Engineer: What are we starting from, and how does it sit?

The target is rubrerythrin: MKFKGSKTEKCLLAAFAGESQARNRYTFFASVAKKEGYEQISAIFQKTADEEKEHGKLFFKQLKGGAAEIVAAYPAGMIGTTRDNLLAAAEGEKHEWDTLYPDFAGVAEEEGFTEIAHLFRQVATVEAHHEQRYRKLLAAMVQGTVFARDTPTLWYCRNCGHVHEGREAPEKCQVCDHPQAYFELFCENY

The starting design is a 63-residue minibinder: GVEFTATLDLEQLMLLMMALGAPFPEDEDGEENGNPEFKIVAKFKLEDDAEEAEKAYDKVFSR

Predicted structure:
């Protein structure tokens, strides 16, 4: 099967545009989260945007030389509150991992592009983690546990590194005077 | 709806990709505005040299 003009080429182009769109949307969601007082959620949106940028590159690198065409919608849609945005992001990620990329992988496999089919399936596993990430953050907002827990917990100031023990993140960091927005759960991932 | 067709070099394509997902300002009603069907058909020619294509990508997205 020739790659140029294949359905697989169209899938890669659609995926490239969609990942670029998701990346950009998440930077706007990060801005809203920061304005609303959720510095960690803002940073997670930005980190996820960077991961979507890498996905776009992976799909782009599968393209061959010669003429190509992308059809893309502009703009991507509404920006809401952080709760709205977390839900929208989670639903978009779910659609990608459980429907869109499996379908693209099926097209690629049918046309004999088995390495590209594998790529779609591998990226889909990352998108499932993105959905889970966003839903956990959404749950914390809905339950009122972003800055409070029902047992004493370690709270880390993202600005200066202060660690506070208590049921609630402080309204102000006692070291750097930055607001509660800068606190997250203390976690050593090393 | 509104559809644009553009022929782009690789750097222009990458700049377009950085712009996808940008919000539209709402119109004075806040509901029916000006983005309902903006659709872009971007035609472009990819370089046969994979290293040059990756360089163009990295240049745009490293900013």
């Amino acid at each position: 099967m020739k790659f140029k003009g294949s359905k697989t080429e169209k899938c890669l182009l659609a995926a490239f545009a969609g990942e670029s769109q998701a990346r950009n949307r998440y930077t706007f969601f990060a801005s809203v989260a920061k304005k609303e007082g959720y510095e960690q959620i803002s940073a997670i949106f930005q980190k996820t945007a960077d991961e979507e940028k890498e996905h776009g590159k992976l799909f782009f690198k599968q393209l061959k030389g010669g003429a190509a065409e992308i059809v893309a919608a502009y703009p991507a849609g509404m920006i809401g509150t952080t709760r709205d945005n977390l839900l929208a992001a989670a639903e978009g990620e779910k659609h990608e991992w459980d429907t869109l990329y499996p379908d693209f992988a099926g097209v690629a496999e049918e046309e004999g592009f088995t390495e590209i089919a594998h790529l779609f399936r591998q990226v889909a596993t990352v998108e499932a983690h993105h959905e889970q990430r966003y839903r956990k953050l959404l749950a914390a907002m809905v339950q009122g546990t972003v800055f409070a827990r029902d047992t004493p917990t370690l709270w880390y100031c993202r600005n200066c590194g202060h660690v506070h023990e208590g049921r609630e993140a402080p309204e102000k960091c006692q070291v750097c005077d930055h607001p509660q927005a800068y606190f997250e759960l203390f976690c050593e991932n090393y | 709806g509104v559809e644009f067709t553009a022929t782009l070099d690789l750097e222009q394509l990458m700049l377009l990709m950085m712009a996808l997902g940008a919000p539209f300002p709402e119109d004075e009603d806040g509901e029916e505005n000006g983005n309902p069907e903006f659709k872009i058909v971007a035609k472009f020619k990819l370089e046969d040299d994979a290293e040059e294509a990756e360089k163009a990508y990295d240049k745009v997205f490293s900013r």

Analyst: The structures and binding outcomes here are all predictions, with no measurements behind them. The binder's second strand and the loop after it pair with the target backbone from Gly66 to Tyr74. Its first helix lays Leu10, Met14 and Met17 across a hydrophobic patch around target Phe16 and Phe60. Its second helix adds Tyr57 to that patch, while binder Glu54 and Asp58 form salt bridges with target Lys57.

Engineer: What do F24L, Y57W and F61Q do?

Analyst: They are predicted to weaken binding greatly. In the parent, the best design so far, loop residue Phe24 touches target Tyr74 and Pro75, Tyr57 hydrogen-bonds to the target backbone, and Phe61 meets target Arg23 and Lys53. The new design has no reliable placement, so its contacts are unknown.

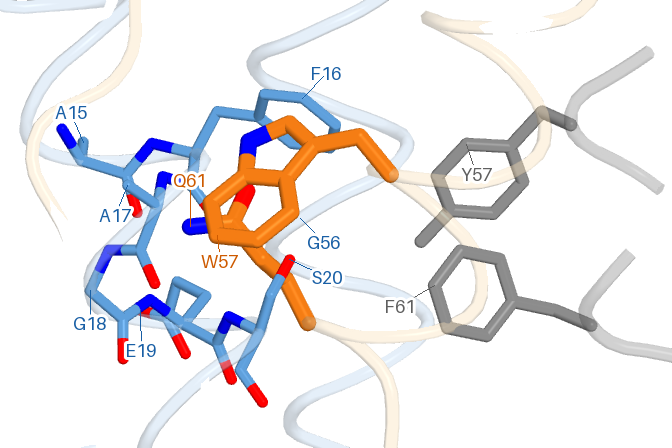
Y57W and F61Q overlaid on the parent's pose near target Phe16, Ser20 and Gly56, with old side chains gray, new ones orange and target residues blue. Dashes in these pictures mark polar contacts in a single prediction; only those that persist from model to model count as bonds in the text.

Engineer: How about E47M with Y57R?

Analyst: That is a far poorer predicted binder, with no dependable pose. Loop residue Glu47 only grazes target Gly65, so the likelier cost is swapping an aromatic ring for a charge beside target Phe16 and Phe60.

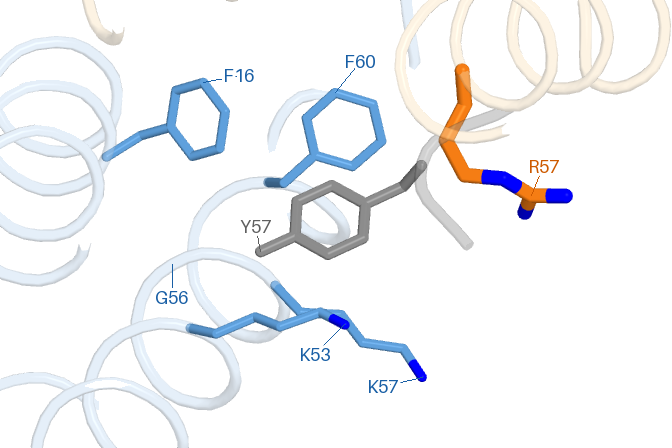
Y57R beside target Phe16, Lys57 and Phe60.

Engineer: And M17Y with E47P?

Analyst: This comes out ahead in the prediction and becomes the parent. Tyr17 gives up methionine's contacts with target Phe16 and Ile70, but reaches Gln21 and makes a backbone hydrogen bond to Asn24. Binder Pro47 rests on target Phe60 and pairs with the Gly65 backbone. Proline may steady the loop, though either change could be responsible.

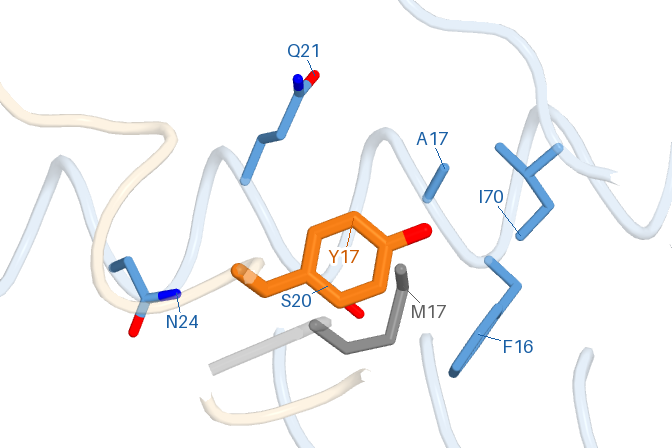
M17Y among target Phe16, Gln21, Asn24 and Ile70.

Engineer: What happens with L13F, K39R and Y57F?

Analyst: The design is predicted to bind worse. In the first helix, Phe13 keeps leucine's contact with target Phe16 and adds Ala17 and Ile70. However, strand residue Arg39 only brushes target Val71 and Ala73, where lysine packs, and Phe57 loses tyrosine's hydrogen bonds.

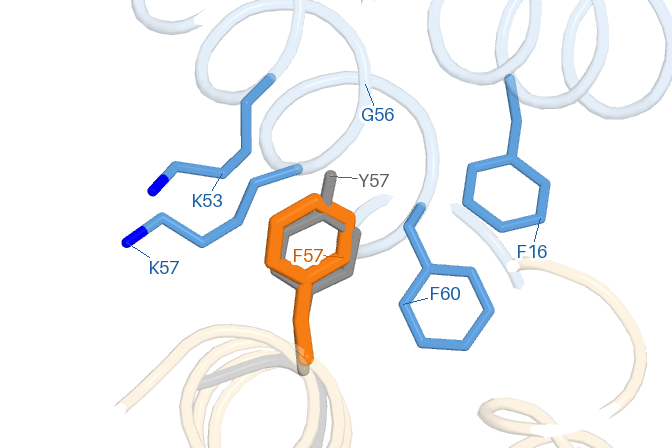
Y57F against target Phe16, Lys53, Lys57 and Phe60.

Engineer: What about A22G, K45H and L46Y?

Analyst: They fall far behind in the prediction, and the pose is uncertain. The parent's Ala22 and Lys45 hardly touch the target, whereas loop residue Leu46 nestles against target Leu63, Gly65 and Ala68. Tyrosine may fit that space poorly.

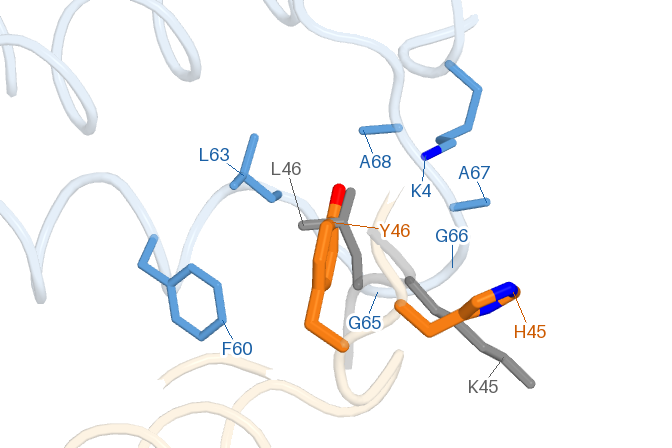
L46Y and K45H near target Leu63, Gly66 and Ala68.

Engineer: And V41R with A53E?

Analyst: These are predicted to weaken binding sharply, leaving no trustworthy pose. Strand residue Val41 lies on target Glu69 and Val71, and second-helix Ala53 on target Phe60 and Lys61. Both new charges look complementary, but the longer side chains may disrupt close packing.

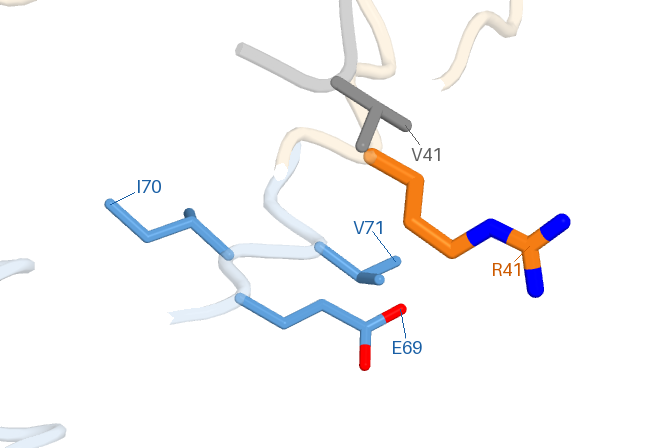
V41R beside target Glu69, Ile70 and Val71.

Engineer: How do M14L, Y17M and F38A fare?

Analyst: They are predicted to strengthen binding greatly and are carried forward. Position 14 shifts from target Phe16 to Phe60, and the restored Met17 regains target Phe16 and Ile70. Strand residue Ala38 loses the ring's packing on target Tyr74 but keeps the backbone pairing. The first helix also gains backbone hydrogen bonds to target Arg23 and Asn24 through Met18 and Ala19. It may sit better, but no change can be credited alone.

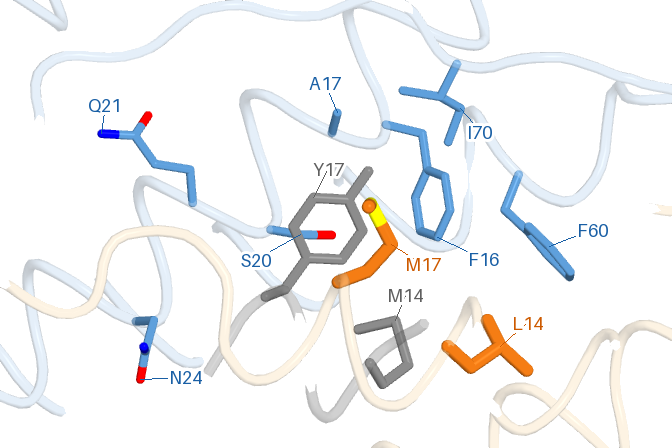
Y17M and M14L near target Phe16, Phe60 and Ile70.

Engineer: What of M17N, K39L and Y57G?

Analyst: That design is predicted to bind much worse and cannot be placed reliably. The parent's Lys39 touches target Val71, while Met17 and Tyr57 both cover target Phe16. A short polar asparagine and a glycine probably leave that patch poorly covered.

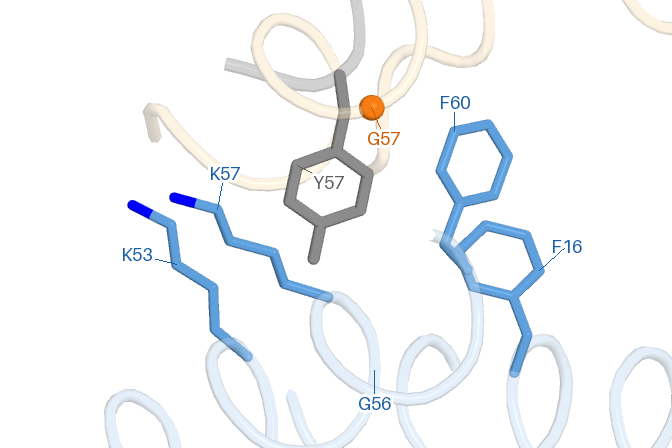
Y57G facing target Phe16, Lys57 and Phe60.

Engineer: And M17Q, L20Y and E37Y?

Analyst: They give a much poorer predicted binder, and the pose shifts. Gln17 leaves the target's Phe16 patch for Phe28. In the binder's loop, position 20 moves from target Gln21 and Asn24 to Ala76, and position 37 from target Ala73 to Tyr74 and Pro75. The new contacts apparently fail to compensate.

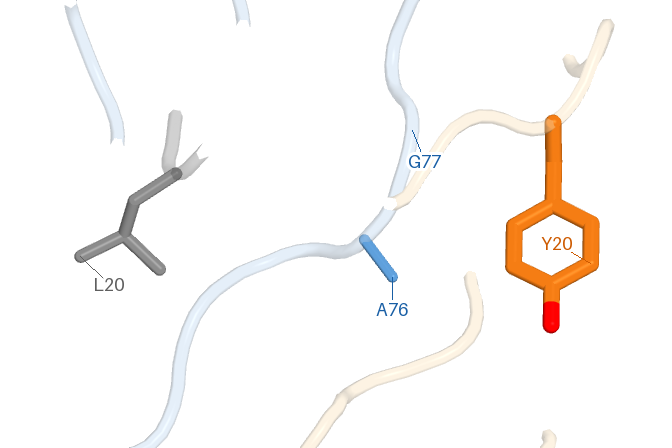
L20Y near target Ala76 and Gly77, with the parent overlaid on the new pose.

Engineer: What comes of M18N, A22L and F44Y?

Analyst: Predicted binding weakens greatly, with no clear pose. In the parent, Met18 makes a backbone hydrogen bond to target Arg23, Ala22 touches target Phe28, and strand residue Phe44 sits against target Leu13, Ala68 and Ile70. A hydroxyl could be costly among those nonpolar side chains.

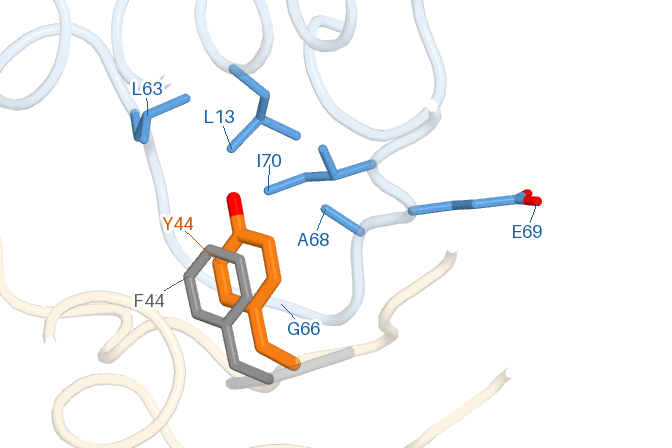
F44Y among target Leu13, Ala68 and Ile70.

Engineer: How about E32S with A42M?

Analyst: The pair comes out far behind in the prediction. Loop residue Ser32 loses glutamate's contact with target Met78. Strand residue Met42 keeps its backbone pairing with target Ile70 and now packs against it, while binder Leu13 and Met17 lose that partner. The larger side chain may crowd out the helix.

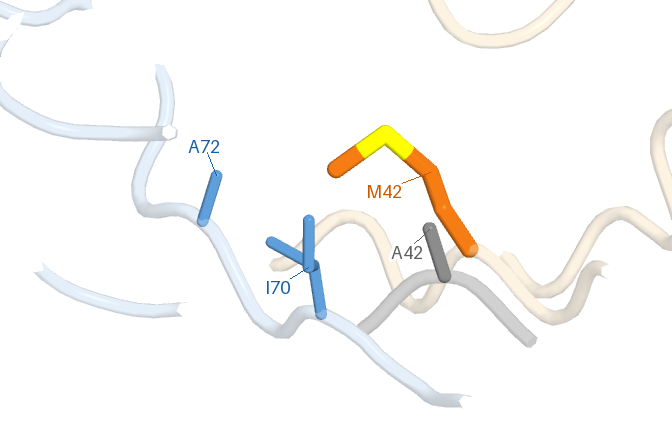
A42M beside target Ile70 and Ala72.

Engineer: And M17Q, I40L and K43R?

Analyst: This is predicted to bind far worse. Gln17 loses target Ile70, and strand residue Leu40 keeps its backbone pairing but loses target Tyr74. Arg43 adds a salt bridge to target Glu69, which seems not to repay the lost packing.

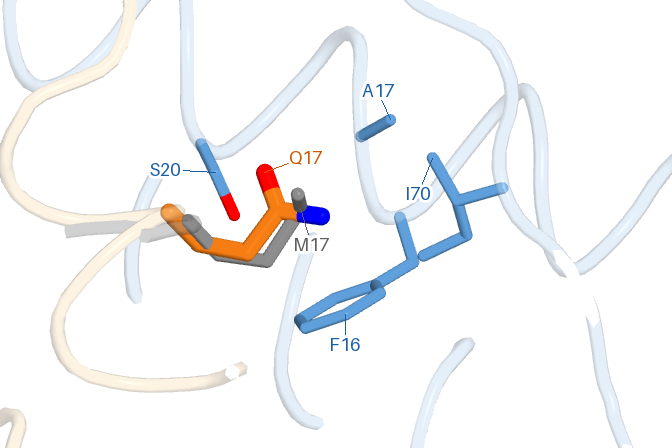
M17Q near target Phe16, Ala17 and Ile70.

Engineer: What do A19N, E37I and K45E do?

Analyst: They make a better predicted binder, which becomes the parent. Asn19 keeps the backbone hydrogen bond to target Asn24, Glu45 still touches target Gly66, and Ile37 trades target Ala73 for glancing contact with Tyr74 and Pro75. Binder Leu14 gains target Phe16, but the contacts do not clearly explain the improvement.

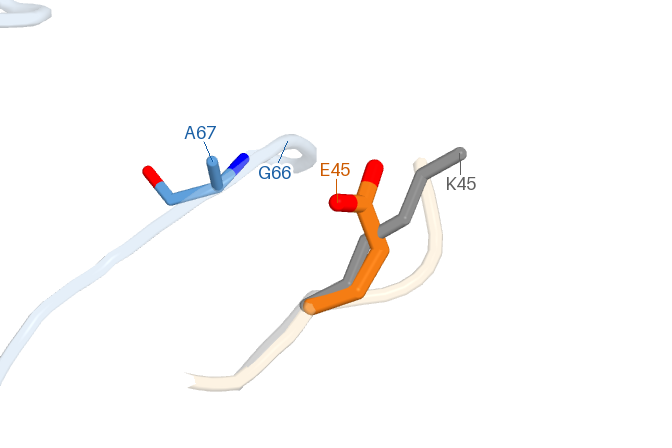
K45E beside target Gly66 and Ala67.

Engineer: What about M18A, V41I and Y57F?

Analyst: Predicted binding is about level, so the parent stays. Ala18 keeps the backbone bond to target Arg23, and Ile41 holds target Glu69 but loses Val71. Phe57 retains tyrosine's packing without its hydrogen bonds, suggesting that the ring matters more than the hydroxyl.

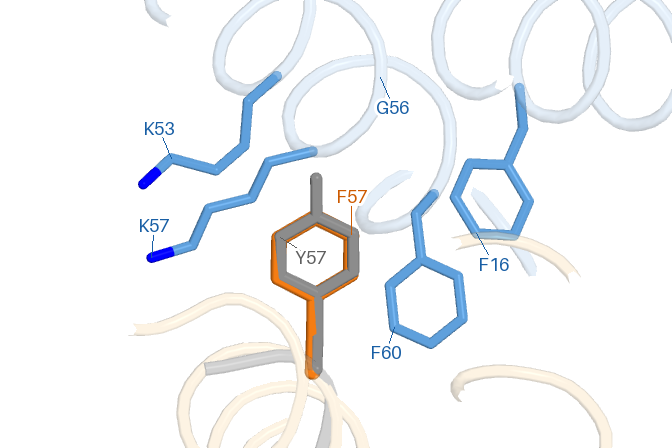
Y57F near target Phe16, Gly56, Lys57 and Phe60.

Engineer: And A38G with A53L?

Analyst: They are predicted to weaken binding substantially. Gly38 still pairs with target Tyr74, and Leu53 still meets target Phe60. Despite new loop contacts, the first helix loses some packing on target Phe16, Phe60 and Ile70. Leucine's bulk may displace it, or glycine may loosen the strand.

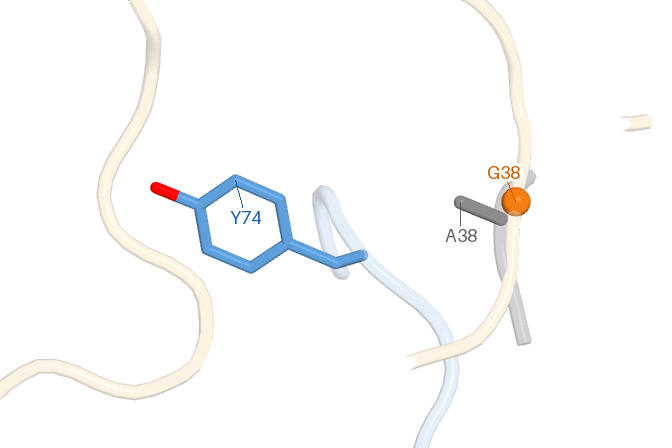
A38G opposite target Tyr74.

Engineer: How do L46N, A53S and F61I fare?

Analyst: They land far behind in the prediction, without a credible pose. The parent's Leu46 and Ala53 both touch target Phe60, which polar replacements probably suit poorly. Isoleucine may also miss Phe61's contacts with target Arg23 and Lys53.

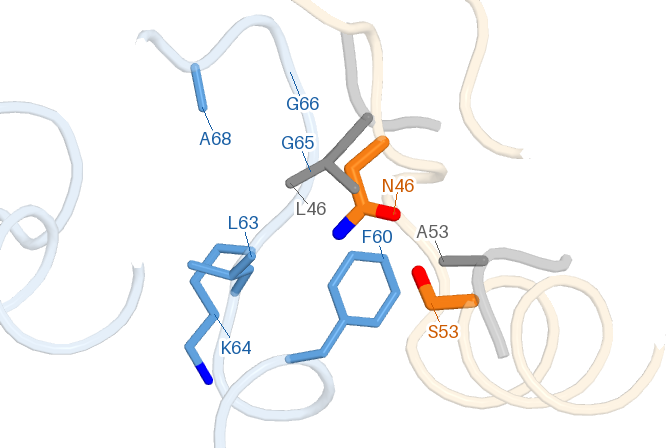
L46N and A53S near target Phe60, Leu63 and Gly66.

Engineer: And M17L, M18F and K39R?

Analyst: The result is a far poorer predicted binder with no settled pose. Branched leucine may not match Met17's fit against target Phe16, Ala17 and Ile70. The new ring at position 18, by target Arg23, or arginine at 39, by target Val71, could also contribute.

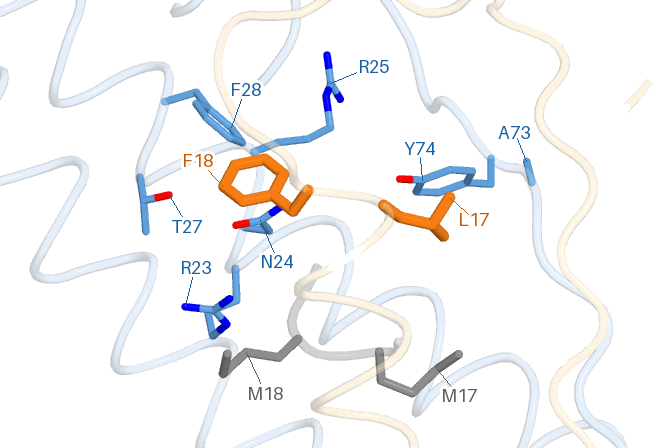
M17L and M18F overlaid on the parent's pose near target Arg23, Asn24 and Phe28.

Engineer: Which design is best overall?

Analyst: The one carrying M14L, A19N, E37I, F38A, K45E and E47P. It has a confidently modelled interface and is predicted to bind far better than the start.

Its sequence is: GVEFTATLDLEQLLLLMMNLGAPFPEDEDGEENGNPIAKIVAKFELPDDAEEAEKAYDKVFSR

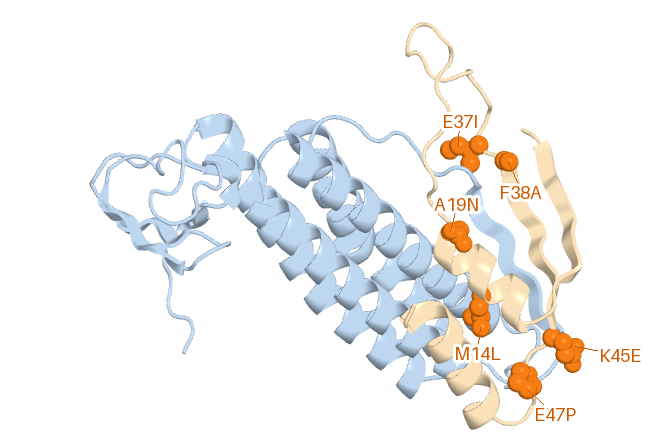
The final complex, with the target pale blue, the binder pale orange and side chains that differ from the start as orange spheres.

Engineer: So what does this target want from a binder?

Analyst: The predictions favor a strand paired with the target's backbone, plus close hydrophobic packing over target Phe16, Phe60 and Ile70. Because the changes come in groups, preferences at single positions are inferences.

On the binder, they favor leucine at 14 and 46, methionine at 17, isoleucine at 40, phenylalanine at 44, and tyrosine or phenylalanine at 57. Alanine suits 42 and 53 and appears sufficient at 18 and 38, where the backbone makes the bond. Proline fits the loop at 47. Glu54 and Asp58 supply salt bridges, though no design tests them.

The predictions argue against bulk at 42 or 53, small polar side chains at 17, 46 or 53, and removing the ring at 57. They also warn against gaining a contact or salt bridge at the expense of existing hydrophobic packing.